The target is an archaeal protein of the MoaD/ThiS family. The site of interest spans the face of a β-sheet, a neighbouring helix and adjoining loops, and the binder is an antibody Fv made of a VH and a VL chain.

Target sequence: MRVKVSYIHIIAREIGVKEEEVEVEGNMNLKELLGLLTERHGEAFKKYVYDSDKGEVRGYAIITVNGKIIQRRNVEGVKLAEGDRVFFGIGAAGG

Starting design: VH: QVQLQESGPGLVKPSETLSLTCTVSGFSVSGYNLHWVRQAPGKGLEWLGVIASGTYTDYNTPFTSRLTISVDTSKNQFSLKLSSVTAADTAVYYCARSDDGGLDHWGQGTLVTVSS VL: EIVLTQSPDFQSVTPKEKVTITCRASQSVGNNLHWYQQKPDQSPKLLIKHASELVSGIPSRFSGSGSGTDFTLTINSLEAEDAATYYCQQDLGDPDTFGQGTKLEIK

Here is the predicted structure of the unmutated complex.
């Protein structure tokens, strides 16, 4: 299945792409997508979004799926579907 | 079918606020990156800003103090407000969408004239 | 700000000719360079995304090439309906920017 991914300019500049389509496995969840994107984009994605060594979303990262903000503790519970749109941004730390 | 359409006043007085609405159909405003672009008569295209995934705005540098882009998810619309306008803001204003590269759908554009 | 400089500004062309338009970026944009066609009194239309990817529904006589700073739009056998202004655009750098445009007219 295919998902659409976009990035805030700060992230996009370092990974070299603003918006992209990503082919993923048919039962992939959001956490698995984060791992795939870390592998694809390397240290730039790891720096801003996902600490793949700890399996944790960065505290300052904002993730939306189809415009809905996803709590960083919930990424494993979010199943992806064909045509889903995932956005990565940077927010203020804490609440 | 994916459609975008600009609406708003065609004439705005200097120093007032230009206010436009883009009504969309065939997709949800909250899931896409939504842009405003303008074109002064006989001139090129100028990117004004984006509201990304309904949550983040980013504005072209000259407009950061005057421009607001927002969404209304209940009406499936997004809007532009440009304050303190002058004759230099006279242009055709377009709303547009990006998906996986480039602005893939555009509104028809609306001419806004700033004149006394 | 990343400045996009197109060449030429204007070209008068004969149908069936091959037309080449260039776009040069002031710093690397990778492949984040997109091409648009705008006919008089119309909104722009996306032709090519990511430097070389032809958009669905666009005629195959259009093609794009390049990466980094130097990009080319080619119309391989010009048709009368291709008379328009062409813009390149980058969306990697902040802000997004457009080239100044290239106007094609039919002789």
């Amino acid at each position: 299945m295919r998902v659409k991914v976009s990035y805030i300019h700060i992230i996009a500049r370092e990974i070299g792409v603003k918006e992209e389509e990503v082919e993923v496995e048919g039962n992939m969840n959001l956490k698995e997508l984060l791992g795939l994107l870390t592998e694809r984009h390397g240290e730039a994605f790891k720096k801003y979004v996902y600490d793949s060594d700890k399996g944790e979303v960065r505290g300052y990262a904002i993730i939306t799926v189809n415009g809905k903000i996803i709590q960083r503790r919930n990424v494993e519970g979010v199943k992806l579907a064909e045509g889903d749109r995932v956005f990565f941004g940077i927010g203020a730390a804490g609440g | 079918q994916v459609q975008l359409q600009e609406s708003g006043p065609g004439l705005v007085k200097p120093s007032e606020t230009l206010s436009l609405t883009c009504t969309v159909s065939g997709f949800s405003v909250s899931g896409y990156n939504l842009h405003w672009v303008r074109q002064a008569p006989g001139k090129g295209l100028e990117w004004l800003g984006v509201i990304a995934s309904g949550t983040y705005t980013d504005y072209n540098t000259p407009f950061t103090s005057r421009l607001t882009i927002s969404v209304d998810t209940s009406k499936n619309q997004f809007s532009l407000k440009l304050s303190s306008v002058t004759a230099a803001d006279t242009a055709v204003y377009y709303c547009a969408r990006s998906d996986d590269g480039g602005l893939d759908h555009w509104g028809q554009g609306t001419l806004v004239t700033v004149s006394s | 700000e990343i400045v996009l400089t197109q060449s030429p500004d204007f070209q008068s062309v004969t149908p069936k000719e091959k037309v080449t338009i260039t776009c040069r970026a002031s710093q690397s944009v990778g492949n984040n360079l997109h091409w648009y066609q705008q006919k008089p009194d119309q909104s722009p239309k996306l032709l090519i995304k990511h430097a070389s990817e032809l958009v669905s529904g666009i005629p195959s006589r259009f093609s794009g090439s390049g990466s980094g700073t130097d990009f080319t739009l080619t119309i391989n056998s010009l048709e009368a309906e291709d008379a328009a202004t062409y813009y390149c655009q980058q969306d990697l750098g902040d802000p997004d920017t457009f080239g100044q445009g290239t106007k094609l007219e039919i002789k």

Every structure and outcome here reflects a computed view of the interface, with nothing measured in a lab. Residues are numbered sequentially along each chain, not by an antibody scheme. Each variant is built from and compared with the baseline, the best design so far.

Is the VH Y32S variant predicted to bind the target more strongly? No, it is predicted to bind far more weakly, and the starting design remains the baseline. In CDR-H1, Tyr32 rests against the target's Arg85. With serine, the complex cannot be modelled reliably, perhaps because so short a side chain fails to reach the arginine.

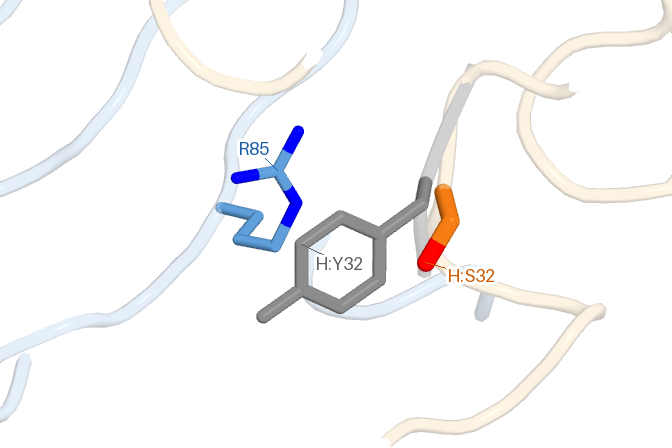
VH Y32S is overlaid on the earlier pose beside target Arg85, with the old side chain gray, the new one orange and the target blue. Dashes in these pictures mark polar contacts in a single prediction; the text follows the consensus of the predictions, so the two can differ.

Do VH D100K and VL D94P together make a better, worse or equivalent binder? A worse one, by prediction, so both are dropped. Asp100 in CDR-H3 forms a salt bridge with target Lys4, while Asp94 in CDR-L3 touches target His9. The variant's placement is uncertain. Lysine might repel Lys4 and proline might distort its loop, but the effects cannot be separated.

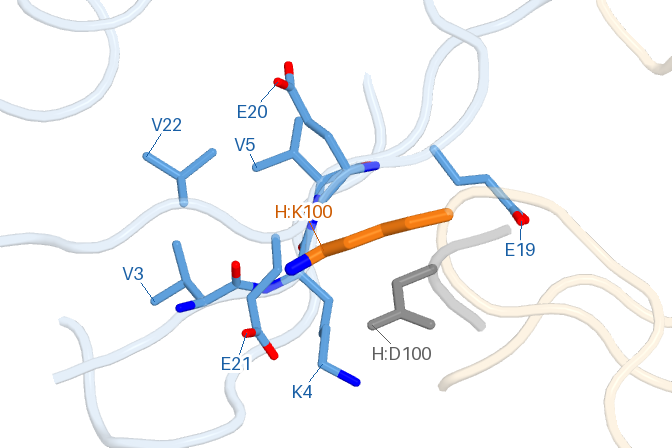
VH D100K is overlaid on the earlier pose near target Lys4, Glu19, Glu20 and Glu21.

For binding to the target, is VH T55V an upgrade or a downgrade? A predicted upgrade, and it joins the baseline. Thr55 in CDR-H2 touches only the target's Ile69, whereas valine also meets Thr64 and Phe87. Exchanging a hydroxyl for a methyl keeps the branched shape and probably suits this largely nonpolar patch.

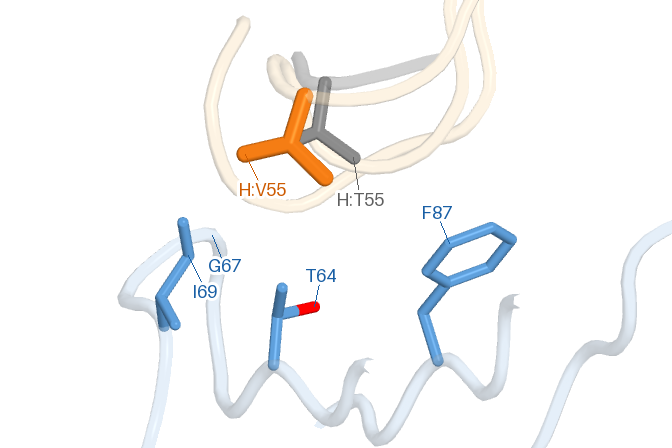
VH T55V is shown with target Thr64, Ile69 and Phe87.

How does predicted affinity change with VH S53A plus VL H50G? It falls steeply, and neither edit is kept. Ser53 in CDR-H2 hydrogen-bonds to target Thr64 and lies against Phe87, while His50 in CDR-L2 bonds to the backbone of target Glu19. No dependable pose emerges for the variant. Neither replacement can make a side-chain hydrogen bond, though which loss matters more is unknown.

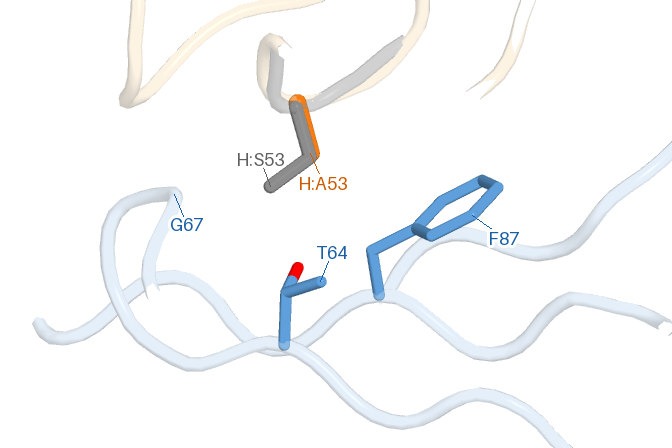
VH S53A is shown with target Thr64, Gly67 and Phe87.

Should VH Y56E go into the affinity-maturation round? It is optional; predicted binding seems unaffected, and the baseline keeps tyrosine. Tyr56 in CDR-H2 lies against the target's Ile8, Ile62, Phe87 and Ile90 and bonds to the backbone of Ile90 and Gly91. Glutamate retains the packing with Ile8 and Phe87 and the bond to Ile90, and it adds Gly89, which may be enough to stand in for the ring.

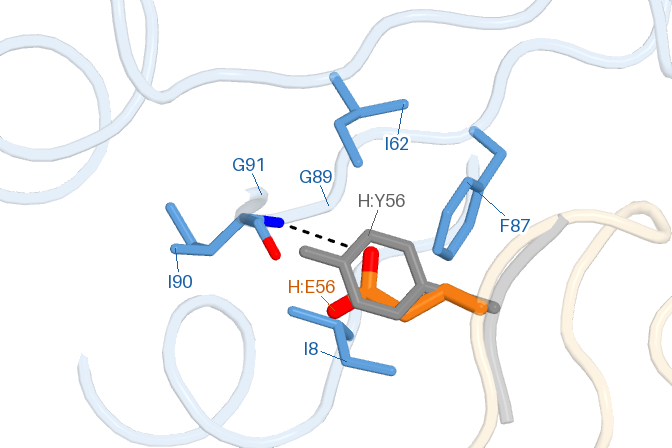
VH Y56E is shown with target Ile8, Ile62, Phe87 and Ile90.

Is the VL N32H variant expected to bind more strongly? No, it is expected to bind more weakly, so asparagine stays. Both residues at this CDR-L1 position hydrogen-bond to the backbone of target Gly16 and Lys18, and histidine adds packing against Val17 and Lys18. VL His50 also gains a bond to target Glu19. However, VH Asn33 loses its bonds to target Ser6 and Glu19, and VH Val55 leaves target Phe87. The larger ring may shift the fit at the other chain's expense.

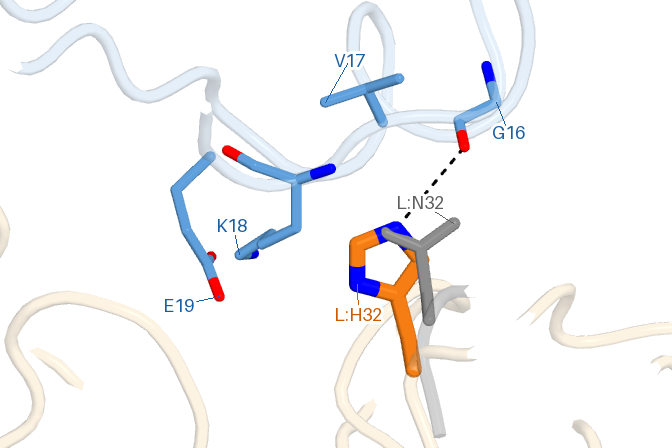
VL N32H is shown with target Gly16, Val17, Lys18 and Glu19.

Does VH N33I give a better, worse or equivalent binder? A far worse one in the prediction, and it is set aside. Asn33 in CDR-H1 hydrogen-bonds to Ser6 and Glu19 on the target's strands. The variant cannot be placed with confidence, plausibly because isoleucine offers these polar groups only hydrocarbon.

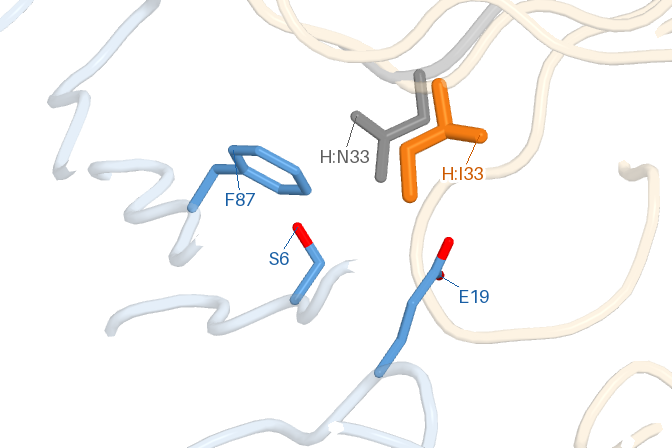
VH N33I is shown with target Ser6, Glu19 and Phe87.

Is VH Y32N an upgrade or a downgrade? Neither; it is a sideways move in predicted binding, and Tyr32 stays. Asparagine still lies against target Arg85 and adds a hydrogen bond to it. Possibly offsetting this, VH Arg97 comes near that same positive charge, and VL Asn32 loses its bond to the backbone of target Lys18. Read alongside the serine variant, this suggests that engaging Arg85 matters more than having a ring.

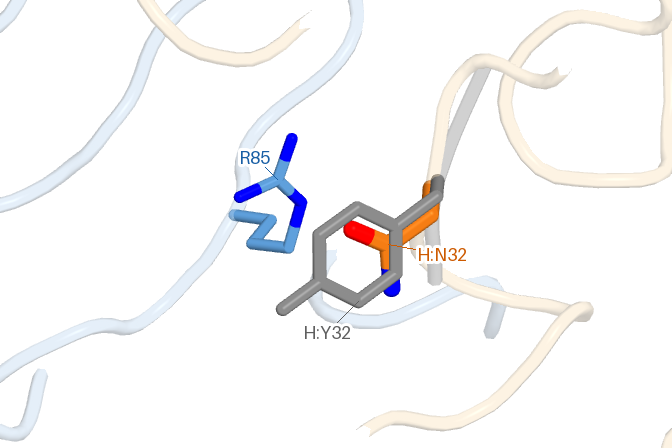
VH Y32N is shown with target Arg85.

What happens to predicted affinity with VH A52Y? It rises, and this variant becomes the baseline. Ala52 in CDR-H2 reaches only the target's Phe87. Tyrosine keeps that contact, extends to Ile8 and Lys18, and hydrogen-bonds to the lysine. Filling this space with a polar-tipped ring seems to outweigh VH Val55 losing touch with target Thr64 and Phe87.

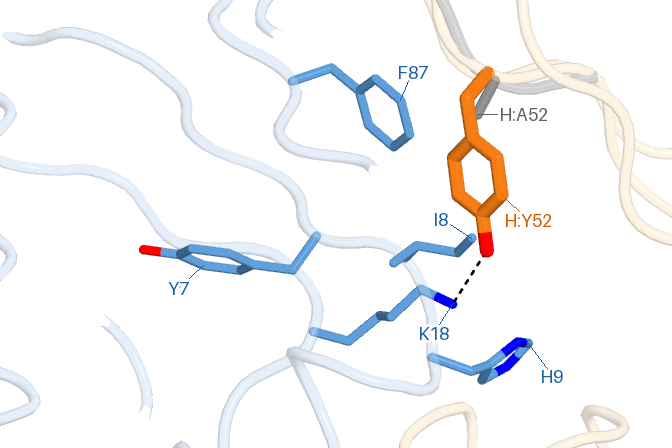
VH A52Y is shown with target Ile8, Lys18 and Phe87.

With VH Tyr52 in place, should VH Y56E go into affinity maturation? Again it is optional, as modelled binding is about the same, and it is not carried forward. Like tyrosine, glutamate meets the target's Ile8, Ile62 and Phe87 and bonds to the Ile90 backbone, and it also touches Gly89. Changes nearby may cancel out: VH Tyr52 gains a bond to target His9, for example, while VH Ser53 loses its bond to the backbone of target Gly67.

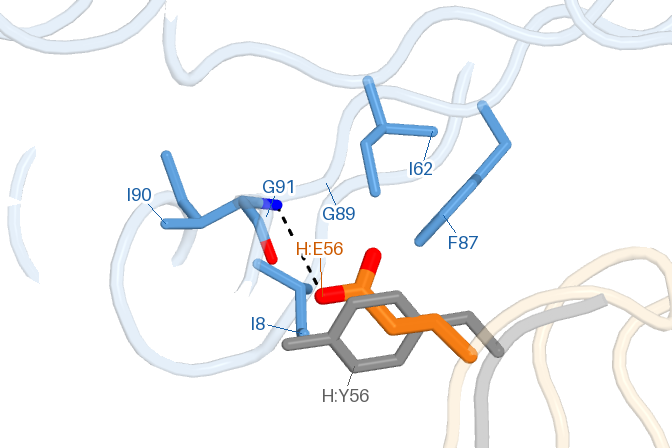
VH Y56E is shown with target Ile8, Ile62, Phe87, Gly89 and Ile90.

Is a variant with VH V55T and VL L92F predicted to bind more strongly? No, predicted binding is much weaker, and the baseline stands. VH Val55 touches target Ile69, while Leu92 in CDR-L3 nestles among the target's Ala12, Arg13, Gly16 and Val17, where helix turns into loop. The new contacts are too uncertain to read. Threonine reverses an earlier gain and phenylalanine may be too bulky, but its share of the loss is untested.

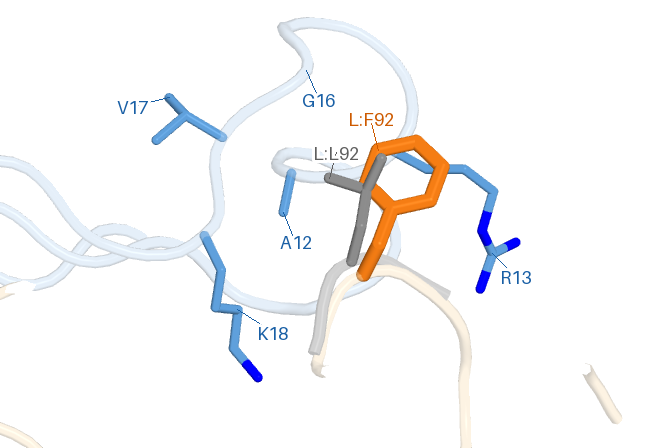
VL L92F is shown with target Ala12, Arg13, Gly16 and Val17.

Is the VH G31D variant a better, worse or equivalent binder? It is computed to be far worse, so glycine remains. The backbone of Gly31 in CDR-H1 hydrogen-bonds to target Arg85. Aspartate might seem a natural partner for arginine, yet no trustworthy arrangement results. The loop may need glycine's flexibility or lack room for a side chain.

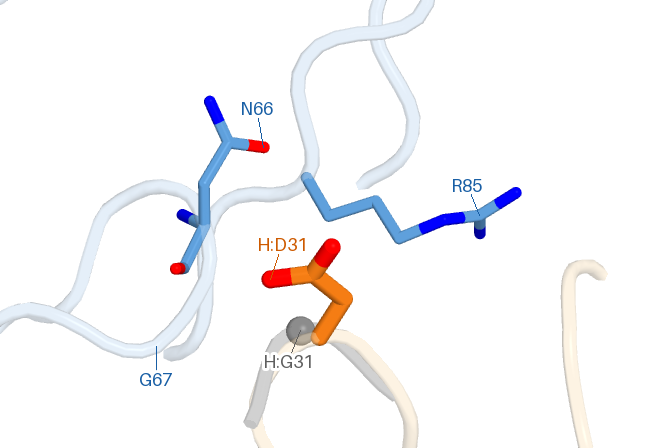
VH G31D is shown with target Asn66, Gly67 and Arg85.

Does VH Y52H amount to an upgrade or a downgrade? A downgrade in predicted binding, and tyrosine is retained. Histidine touches the target's Phe87 but gives up Ile8 and Lys18, hydrogen bond included. The VL Asp91 backbone also loses its bond to target His9. Like alanine, the smaller ring apparently lacks the reach to span this gap.

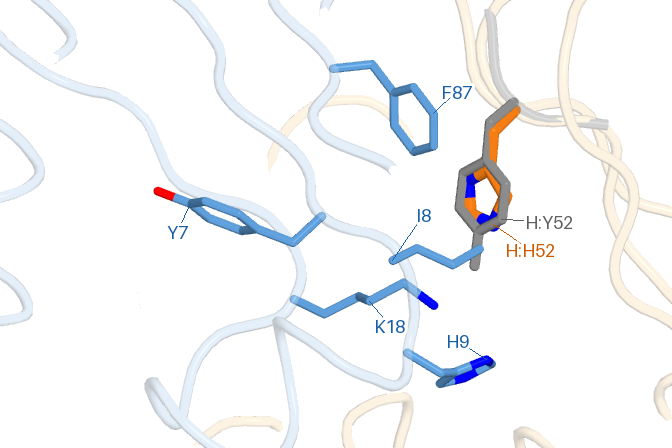
VH Y52H is shown with target Ile8, His9, Lys18 and Phe87.

How does predicted affinity respond to VH D99N? It falls, so the edit is left out. Asp99 in CDR-H3 forms salt bridges with the target's Lys4 and Arg85. Asparagine instead hydrogen-bonds to Arg85 and, through its own backbone, to target Glu19, while the bond from VL Asp91 to target His9 disappears. Since the side chains are similar in size, the missing charge is the likely cause.

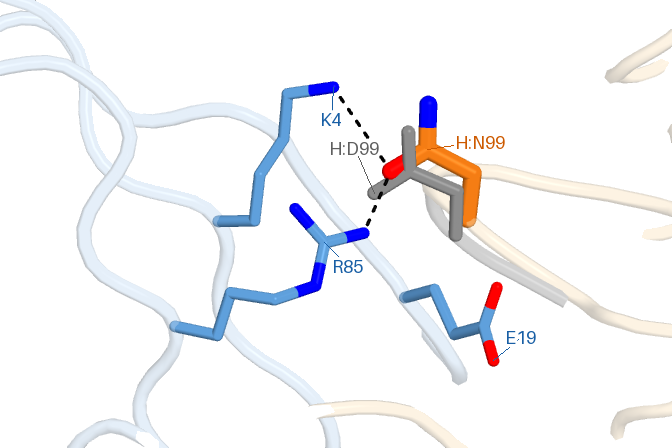
VH D99N is shown with target Lys4, Glu19 and Arg85.

Should VH D99W and VL G93S go into affinity maturation together? No; they are predicted to undermine binding severely. Tryptophan spreads over the target's Lys4, Ser6, Arg85, Val86 and Phe87 but forfeits the salt bridges. In CDR-L3, the backbone bond from Gly93 to target His9 gives way to a serine that only grazes His9 and Arg13. Hydrogen bonds also rearrange elsewhere, with VH Asn33 losing target Glu19. Added packing seems a poor substitute for these polar contacts, although neither edit can be blamed alone.

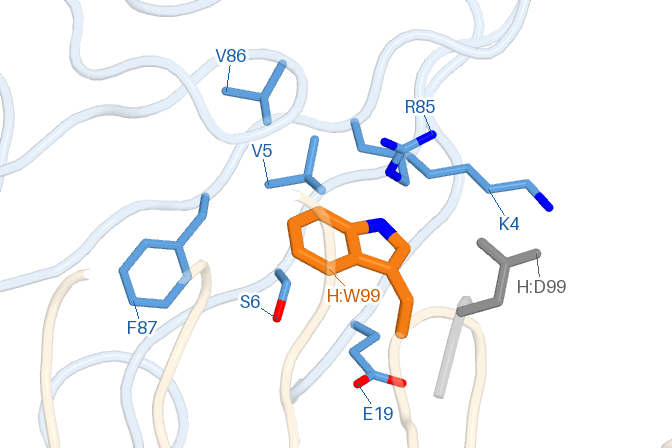
VH D99W is shown with target Lys4, Ser6, Arg85 and Phe87.

Is VH N33E predicted to strengthen binding? No, it is predicted to weaken it greatly, and the baseline is unchanged. Asparagine bonds to the target's Ser6 and Glu19, whereas the glutamate variant has no reliable pose. Glutamate is longer and would bring a negative charge toward Glu19. Like isoleucine, it lacks the amide hydrogen-bond donor that this position probably needs.

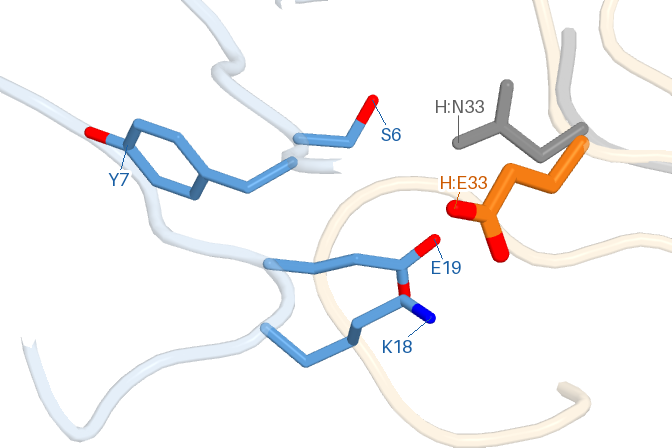
VH N33E is overlaid on the earlier pose near target Ser6, Lys18 and Glu19.

Do VH D100V and VL G30K make a better, worse or equivalent binder? A better one, by prediction, and both enter the baseline. VH Asp100 pairs with the target's Lys4 but sits near the like charge of Glu21. Valine gives up that salt bridge and lies against Lys4, Glu20 and Glu21. In CDR-L1, Lys30 touches target Gly16, where glycine has no steady contact. VH Asp99 also gains packing against target Lys4, while VL Asp91 loses its bond to target His9. Relieved repulsion and new packing may both contribute, but neither edit is tested alone.

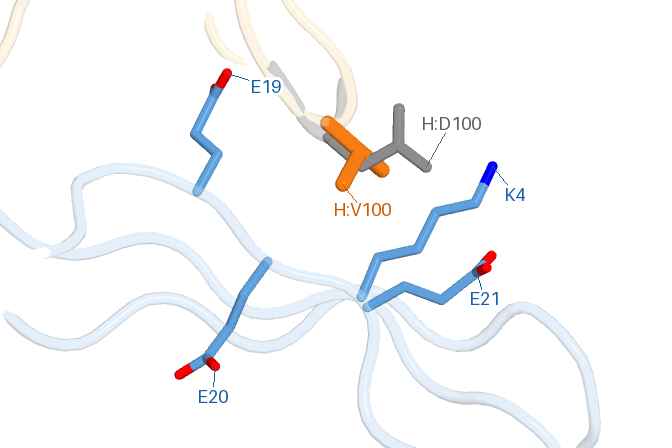
VH D100V is shown with target Lys4, Glu20 and Glu21.

This variant is the best overall. It carries VH A52Y, T55V and D100V with VL G30K, and is predicted to bind far better than the starting design.

Final design: VH: QVQLQESGPGLVKPSETLSLTCTVSGFSVSGYNLHWVRQAPGKGLEWLGVIYSGVYTDYNTPFTSRLTISVDTSKNQFSLKLSSVTAADTAVYYCARSDVGGLDHWGQGTLVTVSS VL: EIVLTQSPDFQSVTPKEKVTITCRASQSVKNNLHWYQQKPDQSPKLLIKHASELVSGIPSRFSGSGSGTDFTLTINSLEAEDAATYYCQQDLGDPDTFGQGTKLEIK

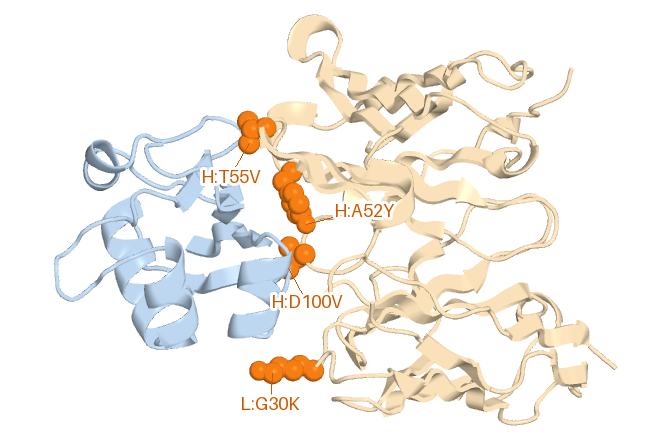
The whole final complex is shown with the target pale blue, the binder pale orange and the side chains that differ from the start as orange spheres.

The predictions favor a binder that matches the polar groups on this target's strands closely. That means a negative charge at VH 99 for the target's Lys4 and Arg85, and a compact amide at VH 33 for its Ser6 and Glu19. Beside Arg85, they favor glycine at VH 31 and accept tyrosine or asparagine at VH 32.

Around the target's nonpolar Ile8, Ile69 and Phe87, they favor fuller packing from CDR-H2: valine at VH 55 and, at VH 52, a tyrosine long enough to reach target Lys18. VH 56 takes either tyrosine or glutamate. On the weaker evidence of paired edits, they also favor VH Val100 with VL Lys30, and keeping VH Ser53 and VL His50, Leu92, Gly93 and Asp94.

The changes to avoid are removing the charge at VH 99, putting a hydrophobic or acidic residue at VH 33, adding aspartate at VH 31, shrinking VH 32 to serine and shortening VH 52. Extra bulk is also disfavored where it comes at the cost of existing hydrogen bonds, as with histidine at VL 32.